How does a small helical protein grip a surface where greasy side chains sit right beside charged ones? Here that surface belongs to a Bacteroidota ribosomal-protein-alanine N-acetyltransferase, and the binder is a 67-residue miniprotein. All structures and outcomes below are computed predictions, untested by experiment.

Target sequence: MLNLNFNPFPELKTERLLLRQVLPADAESLMKIRGNEEAMRYIPRPRSKTVEDASAMIEVLTSGITEGKSINWAISNIEDPLQIFGMIGYVNFYPEQCKAEIGYMLHPDYWGKGYVPEAILEVEKFGFEQINLEIIEAKIDPRNDNSRKILLRNHYQFDRLVEKEMTFQEEEIDSEYYIKNKQ

Starting binder: MDILALFEAYQEDPEFREQAQEYLDAVERGDEEKVEEIEEFLRKNGFPVNSPEIISVFKEIVERAKQ

Predicted complex (target, then binder):
């Protein structure tokens, strides 16, 4: 049985990173991340365009986390905890399979520094040990070579390709699935 | 539930927004055929469907998006 009680919010830390709750004050930074063309390249979703939209989105996200529907951490450096530059979390839960889908995104200025692999390890530990996950799944666009390398480096294994899984702006989009089982 | 993605789709995609609003209306009036039609639309847009969870999230999004 999954433990989806995130109250109080489970702040996490790595060697360099603070993974904390997304707060109303993060609205501008969140818009910069989710409004960035390069960061959203392989995300088949419209981009955030205003700080006001980000504020409302944070309110809905906060309610959803409190109710155990998802969990997302804002990513910052331990030494600069108020300045977030990414997001990581479990975007979908599948309780009957003891499975969750992990998702992550960093502002492009923070790519190439090993931050995502570092954050993934800590979030996996929380998922396996505190949520009671048996399986963590990641879904990527097959063209997203950087994410594939991160997943393989973090010991995810290719599970399946689903052709034309969804449609966005009249483009049919394939999905590659990667999994990591509990040790 | 990918709440960020649902919010973004609602705010930035007029067709998605119309379908989300009609979903809530169809649920309220008990129009099961329309509900299933819209749930198929949601799956095609990449959202796994858990009806009680999605209904709750859409209600929150609609309320917050008005402000």
């Amino acid at each position: 049985m999954l433990n989806l009680n995130f109250n109080p919010f489970p702040e996490l830390k790595t060697e360099r990173l603070l993974l904390r709750q997304v707060l109303p004050a993060d609205a501008e930074s969140l818009m910069k991340i989710r409004g960035n063309e390069e960061a959203m390249r392989y995300i088949p979703r419209p981009r955030s365009k205003t700080v006001e939209d980000a504020s409302a989105m944070i309110e809905v996200l906060t309610s959803g986390i409190t109710e155990g529907k998802s969990i997302n951490w804002a990513i910052s450096n331990i030494e600069d905890p108020l300045q977030i530059f990414g997001m990581i979390g479990y975007v979908n839960f599948y309780p009957e399979q003891c499975k969750a889908e992990i998702g992550y995104m960093l502002h492009p200025d923070y790519w190439g520094k090993g931050y995502v692999p570092e954050a993934i390890l800590e979030v996996e530990k929380f998922g396996f040990e505190q949520i009671n996950l048996e399986i963590i799944e990641a879904k990527i666009d097959p063209r997203n070579d950087n994410s594939r390398k991160i997943l393989l480096r973090n010991h995810y294994q290719f599970d399946r390709l689903v052709e034309k899984e969804m449609t966005f702006q009249e483009e049919e989009i394939d999905s590659e699935y990667y999994i990591k089982n509990k040790q | 539930m990918d709440i960020l993605a649902l919010f973004e789709a609602y705010q930035e995609d007029p067709e998605f927004r119309e379908q989300a609003q009609e979903y809530l209306d169809a649920v309220e009036r008990g129009d099961e055929e329309k509900v299933e039609e819209i749930e198929e639309f949601l799956r095609k847009n990449g959202f796994p469907v858990n009806s009680p969870e999605i209904i709750s999230v859409f209600k929150e999004i609609v309320e917050r998006a008005k402000q």

Binder helices 1 and 4 lie against the target helix bearing Met57, Val60 and Leu61, while the binder's N-terminus hydrogen-bonds to target backbone. Each mutant is built on the best design so far, the incumbent.

The Leu4Glu + Asn45Glu + Ile55Ala mutant is likely to bind far less avidly than the starting design. It has no reliable pose. Binder Leu4 sits against target Arg34, Met57 and Leu61, whereas the other two positions contribute little or no contact. A carboxylate in that largely greasy spot is the natural suspect, though it is not tested alone.

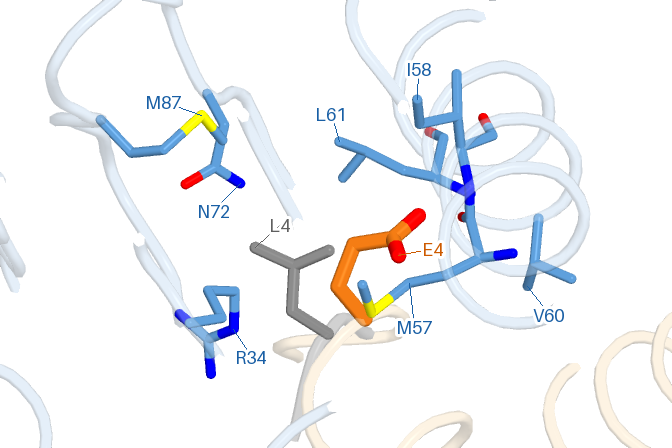
Leu4Glu overlaid on the earlier pose near target Arg34, Met57 and Leu61, with the old side chain gray, the new one orange and target residues blue. Here and below, any dashes link polar atoms that lie close in one sampled model; only those that persist from model to model count as bonds in the text.

Ala9Leu + Pro48Asp + Val57Thr is predicted to reduce affinity sharply, and the model cannot settle on a placement. In the incumbent, Ala9 grazes target Pro46, Pro48 rests on target Asn92 and Tyr94, and Val57 meets target Lys69. Making the latter two positions polar may spoil that packing.

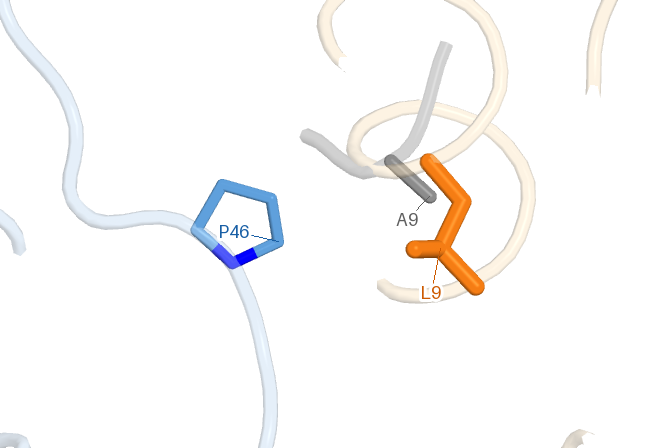
Ala9Leu beside target Pro46.

For Glu53Gln, predicted binding moves downward, with no dependable pose. Binder Glu53, in helix 4, only brushes target Lys69. The amide keeps the size but drops the charge, so attraction to the lysine may matter more than the slim contact suggests.

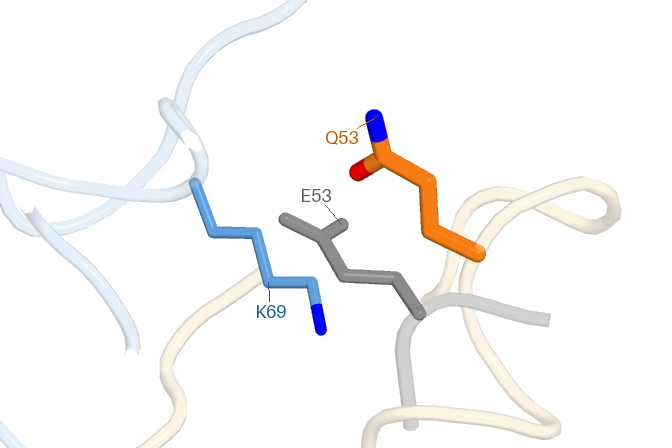
Glu53Gln beside target Lys69.

Carrying Pro52Glu + Glu53Asp + Arg64Val, the binder forms a much stronger predicted interaction and becomes the incumbent. Binder Val64 gives up the arginine's salt bridge to target Glu59, but still packs against Glu59 and Val60 and adds Ala56. The shorter binder Asp53 now lies against target Lys69, which binder Val57 leaves. Position 52 has no steady contact either way. Snugger packing could explain the gain, but the three changes share the credit.

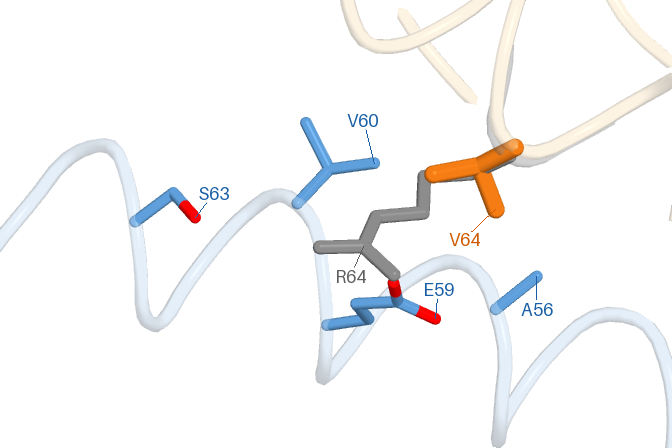
Arg64Val with target Ala56, Glu59, Val60 and Ser63.

The Ile3Phe + Leu4Glu + Val64Arg mutant is likely to bind far less avidly than this incumbent, and its placement is uncertain. Binder Ile3 fits against target Val60, Leu61 and Gly64, where a ring may be too bulky. Meanwhile, charges replace the nonpolar Leu4 and Val64.

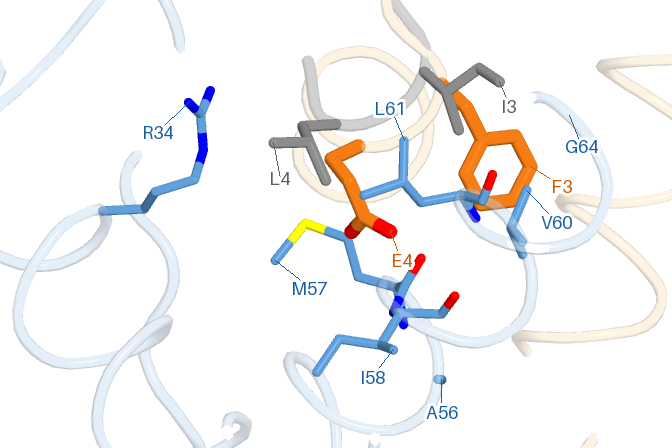
Leu4Glu and Ile3Phe overlaid on the earlier pose near target Arg34, Met57, Val60, Leu61 and Gly64.

Phe7Trp + Lys44Ile + Gly46Ala is expected to cut affinity heavily, and no convincing complex emerges. Binder Phe7 covers target Asp53, Ala56, Met57 and Val60. Binder Lys44 bonds backbone to backbone with target Thr167, and the loop's Gly46 skims target Arg45. A bigger ring or a stiffer loop could each disturb the fit.

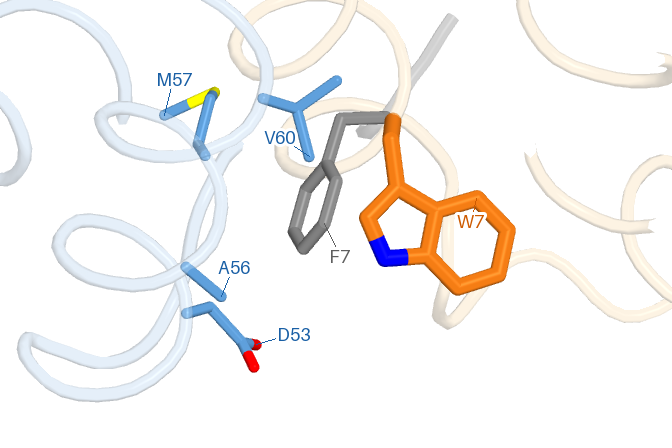
Phe7Trp overlaid on the earlier pose near target Asp53, Ala56, Met57 and Val60.

With Ile3Thr + Phe7Trp + Phe47Trp, the predicted direction is steeply downward. The new contacts cannot be read with confidence. The mutant shrinks one hydrophobic contact on the target helix, enlarges another, and also enlarges the loop ring that leans on target Arg45.

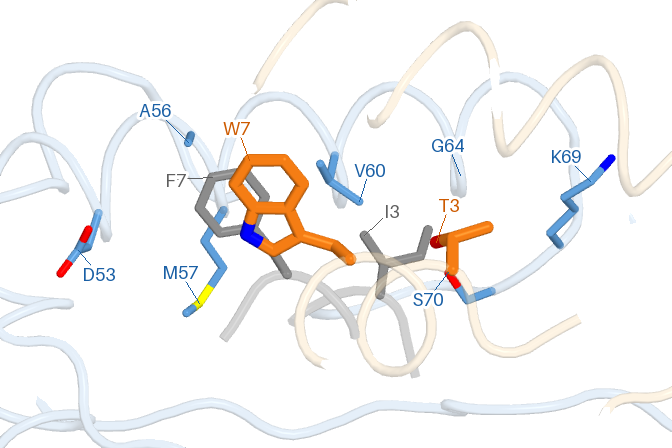
Ile3Thr and Phe7Trp near target Asp53, Met57, Val60 and Gly64.

Carrying Leu4Ala + Phe7Trp + Glu8Asp, the binder forms a weaker predicted interaction than the incumbent. Binder Trp7 keeps the phenylalanine's partners and adds a hydrogen bond to target Asp53, so the larger ring can be accommodated. However, Ala4 retains only target Met57, losing Arg34 and Leu61. Binder Asp8 keeps the salt bridge to target Arg34, but loses Ser48 and Met57 and sits near the like-charged target Asp53. The two shortened side chains probably cost more than the new bond returns.

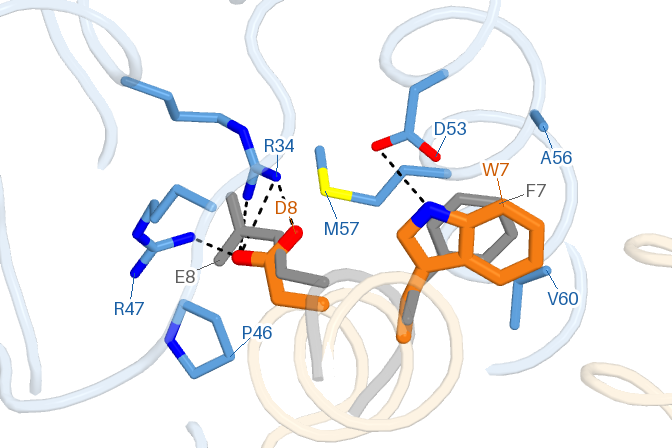
Phe7Trp and Glu8Asp near target Arg34, Asp53, Met57 and Val60.

The Glu12Lys + Ser56Asp + Ile61Val mutant is likely to bind much less avidly, and it lacks a trustworthy pose. Binder Glu12 pairs with target Lys49 while sitting close to target Asp53, so lysine might just swap one repulsion for another. The other changes alter Ser56's hydrogen bond to target Lys69 and trim a side chain touching target Val60.

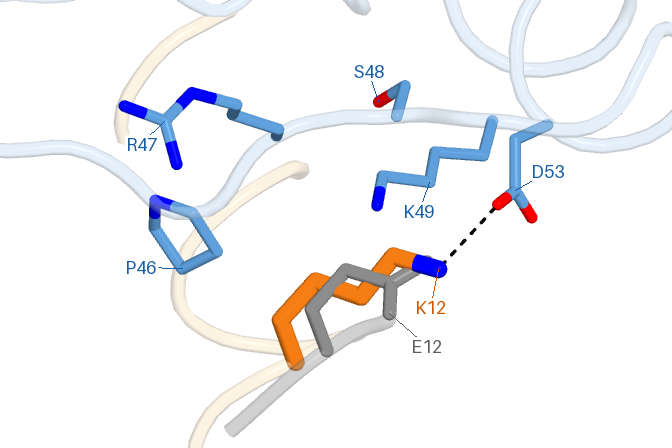
Glu12Lys near target Pro46, Lys49 and Asp53.

Glu12Tyr is predicted to enhance affinity, and it takes over as incumbent. The ring, on helix 1, spreads across target Pro46, Arg47, Ser48, Lys49 and Asp53, and the tyrosine hydrogen-bonds to Asp53 and the Lys49 backbone. The salt bridge to Lys49 goes, as does binder Glu8's bond to target Ser48. Still, a neutral aromatic seems to suit this mixed-charge patch, adding surface and turning a repulsion into a hydrogen bond.

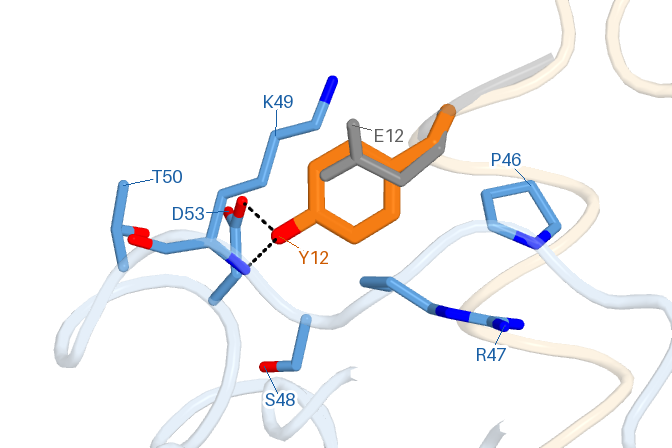
Glu12Tyr with target Pro46, Arg47, Ser48, Lys49 and Asp53.

For Glu8Lys + Asp53Ser + Glu60Gln, predicted binding falls steeply and the docking becomes uncertain. Three binder acids disappear: Glu8 paired with target Arg34, Asp53 against target Lys69, and Glu60 bonded to target Ser63. Putting lysine next to the arginine is a plausible culprit.

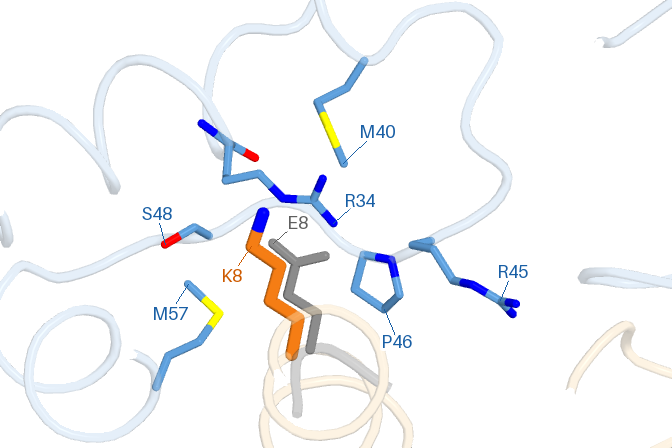
Glu8Lys overlaid on the earlier pose near target Arg34, Pro46 and Met57.

Carrying Phe7Trp + Ala9Leu + Asp53Tyr, the binder forms a far weaker modelled interaction, without a well-defined pose. All three side chains grow, at sites facing the target helix, Pro46 and Lys69 respectively. Crowding or the lost acid could be responsible.

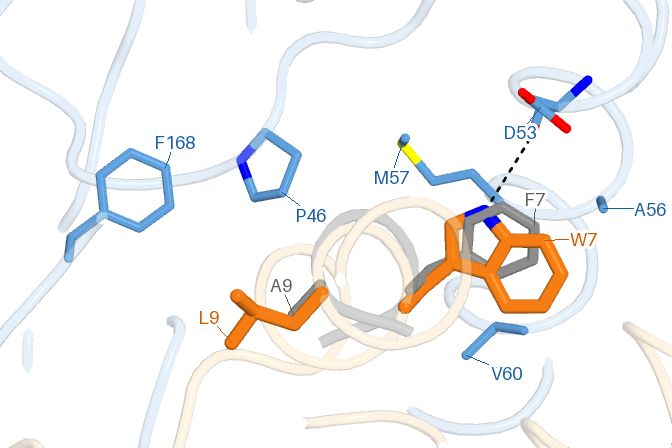
Phe7Trp and Ala9Leu near target Pro46, Met57 and Val60.

The Ala9Asp + Gly46His + Phe47Tyr mutant is likely to bind far less avidly, and the model cannot place it firmly. Binder Gly46 and Phe47 both border target Arg45, and that loop may need glycine's flexibility. Ala9's faint contact with target Pro46 explains little.

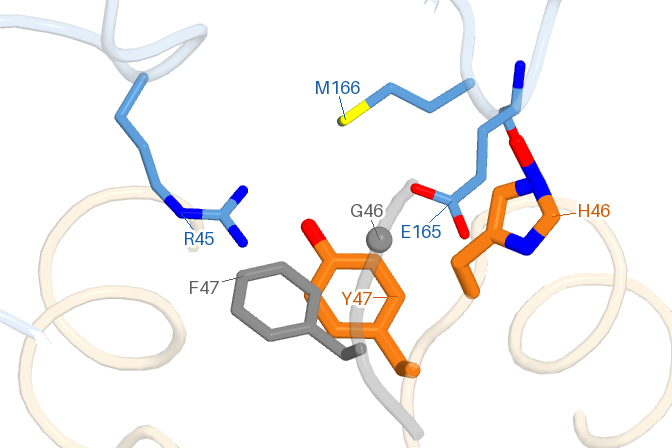
Gly46His and Phe47Tyr near target Arg45, Glu165 and Met166.

Phe7Glu + Glu8Asn + Asp53Glu is predicted to reduce affinity greatly, leaving the pose unresolved. It puts a charge where binder Phe7 covers target Met57 and Val60, removes the acid paired with target Arg34, and lengthens the one facing target Lys69. The first two changes look the most costly chemically.

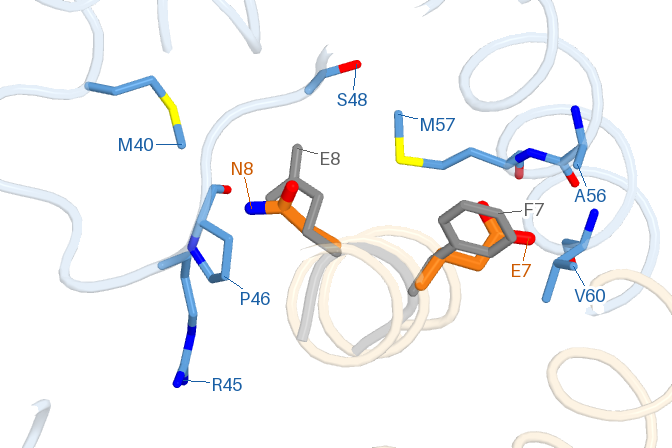
Glu8Asn and Phe7Glu overlaid on the earlier pose near target Pro46, Ala56, Met57 and Val60.

With Ile3Thr, predicted binding heads sharply downward. Threonine still touches target Val60 and Leu61 but no longer reaches Gly64 or Ser70, and a regained bond from binder Glu8 to target Ser48 does not compensate. This single change suggests the site needs isoleucine's nonpolar bulk, and it could account for the earlier triple mutant containing it.

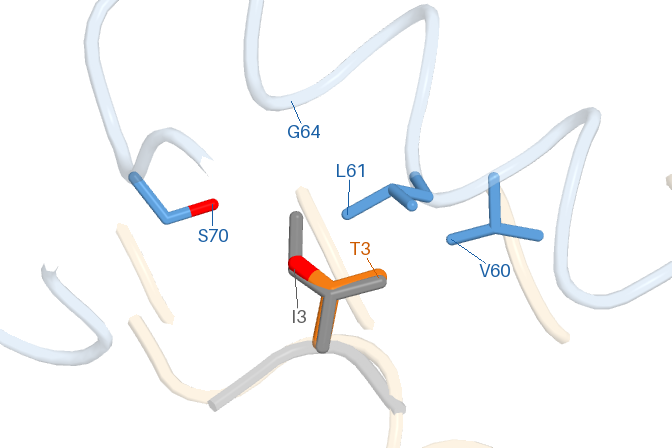
Ile3Thr with target Val60, Leu61, Gly64 and Ser70.

Carrying Ala5Gly + Asn45Arg + Glu60Lys, the binder forms a much stronger predicted interaction and displaces the incumbent. Binder Lys60 trades a hydrogen bond to target Ser63 for a salt bridge to target Glu59, while packing against both and Val60. Binder Gly5 loosens its contact with target Arg45, which gains a salt bridge from binder Asp2 and a backbone hydrogen bond from binder Gly46. The binder's own Arg45 keeps the backbone bond that asparagine made there. Better charge pairing is a reasonable explanation, but no change is isolated.

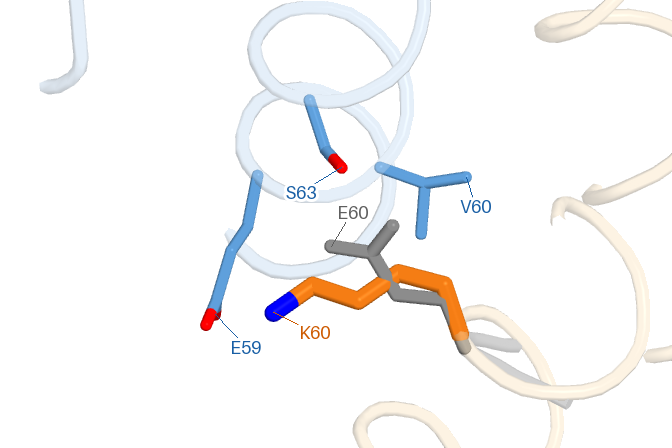
Glu60Lys with target Glu59, Val60 and Ser63.

This mutant is the best overall, with a confidently modelled interface and far better predicted binding than the start. It carries Ala5Gly + Glu12Tyr + Asn45Arg + Pro52Glu + Glu53Asp + Glu60Lys + Arg64Val.

Final binder: MDILGLFEAYQYDPEFREQAQEYLDAVERGDEEKVEEIEEFLRKRGFPVNSEDIISVFKKIVEVAKQ

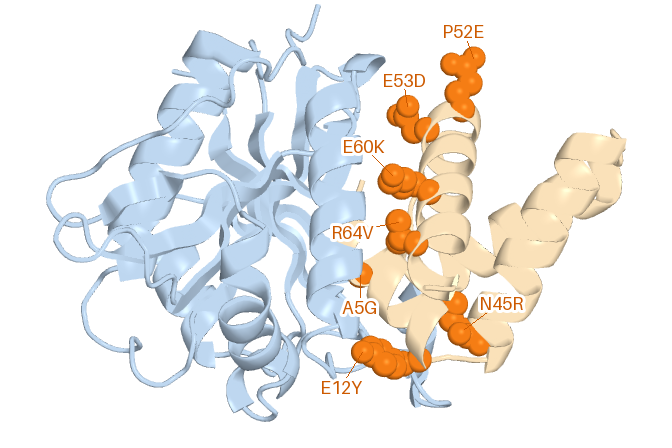
The final complex, with the target pale blue, the binder pale orange and side chains that differ from the start as orange spheres.

So what does this target want? The predictions favor a hydrophobic face of binder Ile3, Leu4 and Phe7, supported by Ile61 and Val64, over the target helix from Ala56 to Gly64. At the edge, they favor binder Tyr12 on the target's Pro46 to Lys49 loop. Around these they favor matched charges: binder acids at 2, 8 and 53 facing target Arg45, Arg34 and Lys69, and binder Lys60 facing target Glu59. The best design also keeps backbone bonds from its N-terminus to target Val91 and from its Lys44 to target Thr167.

The evidence is cleanest at binder positions 3, 12 and 53, which were changed singly. The predictions argue against shrinking or charging the hydrophobic face and against neutralizing position 53. More tentatively, they discourage reversing the charge at 8 or adding bulk at 9, 46 and 47.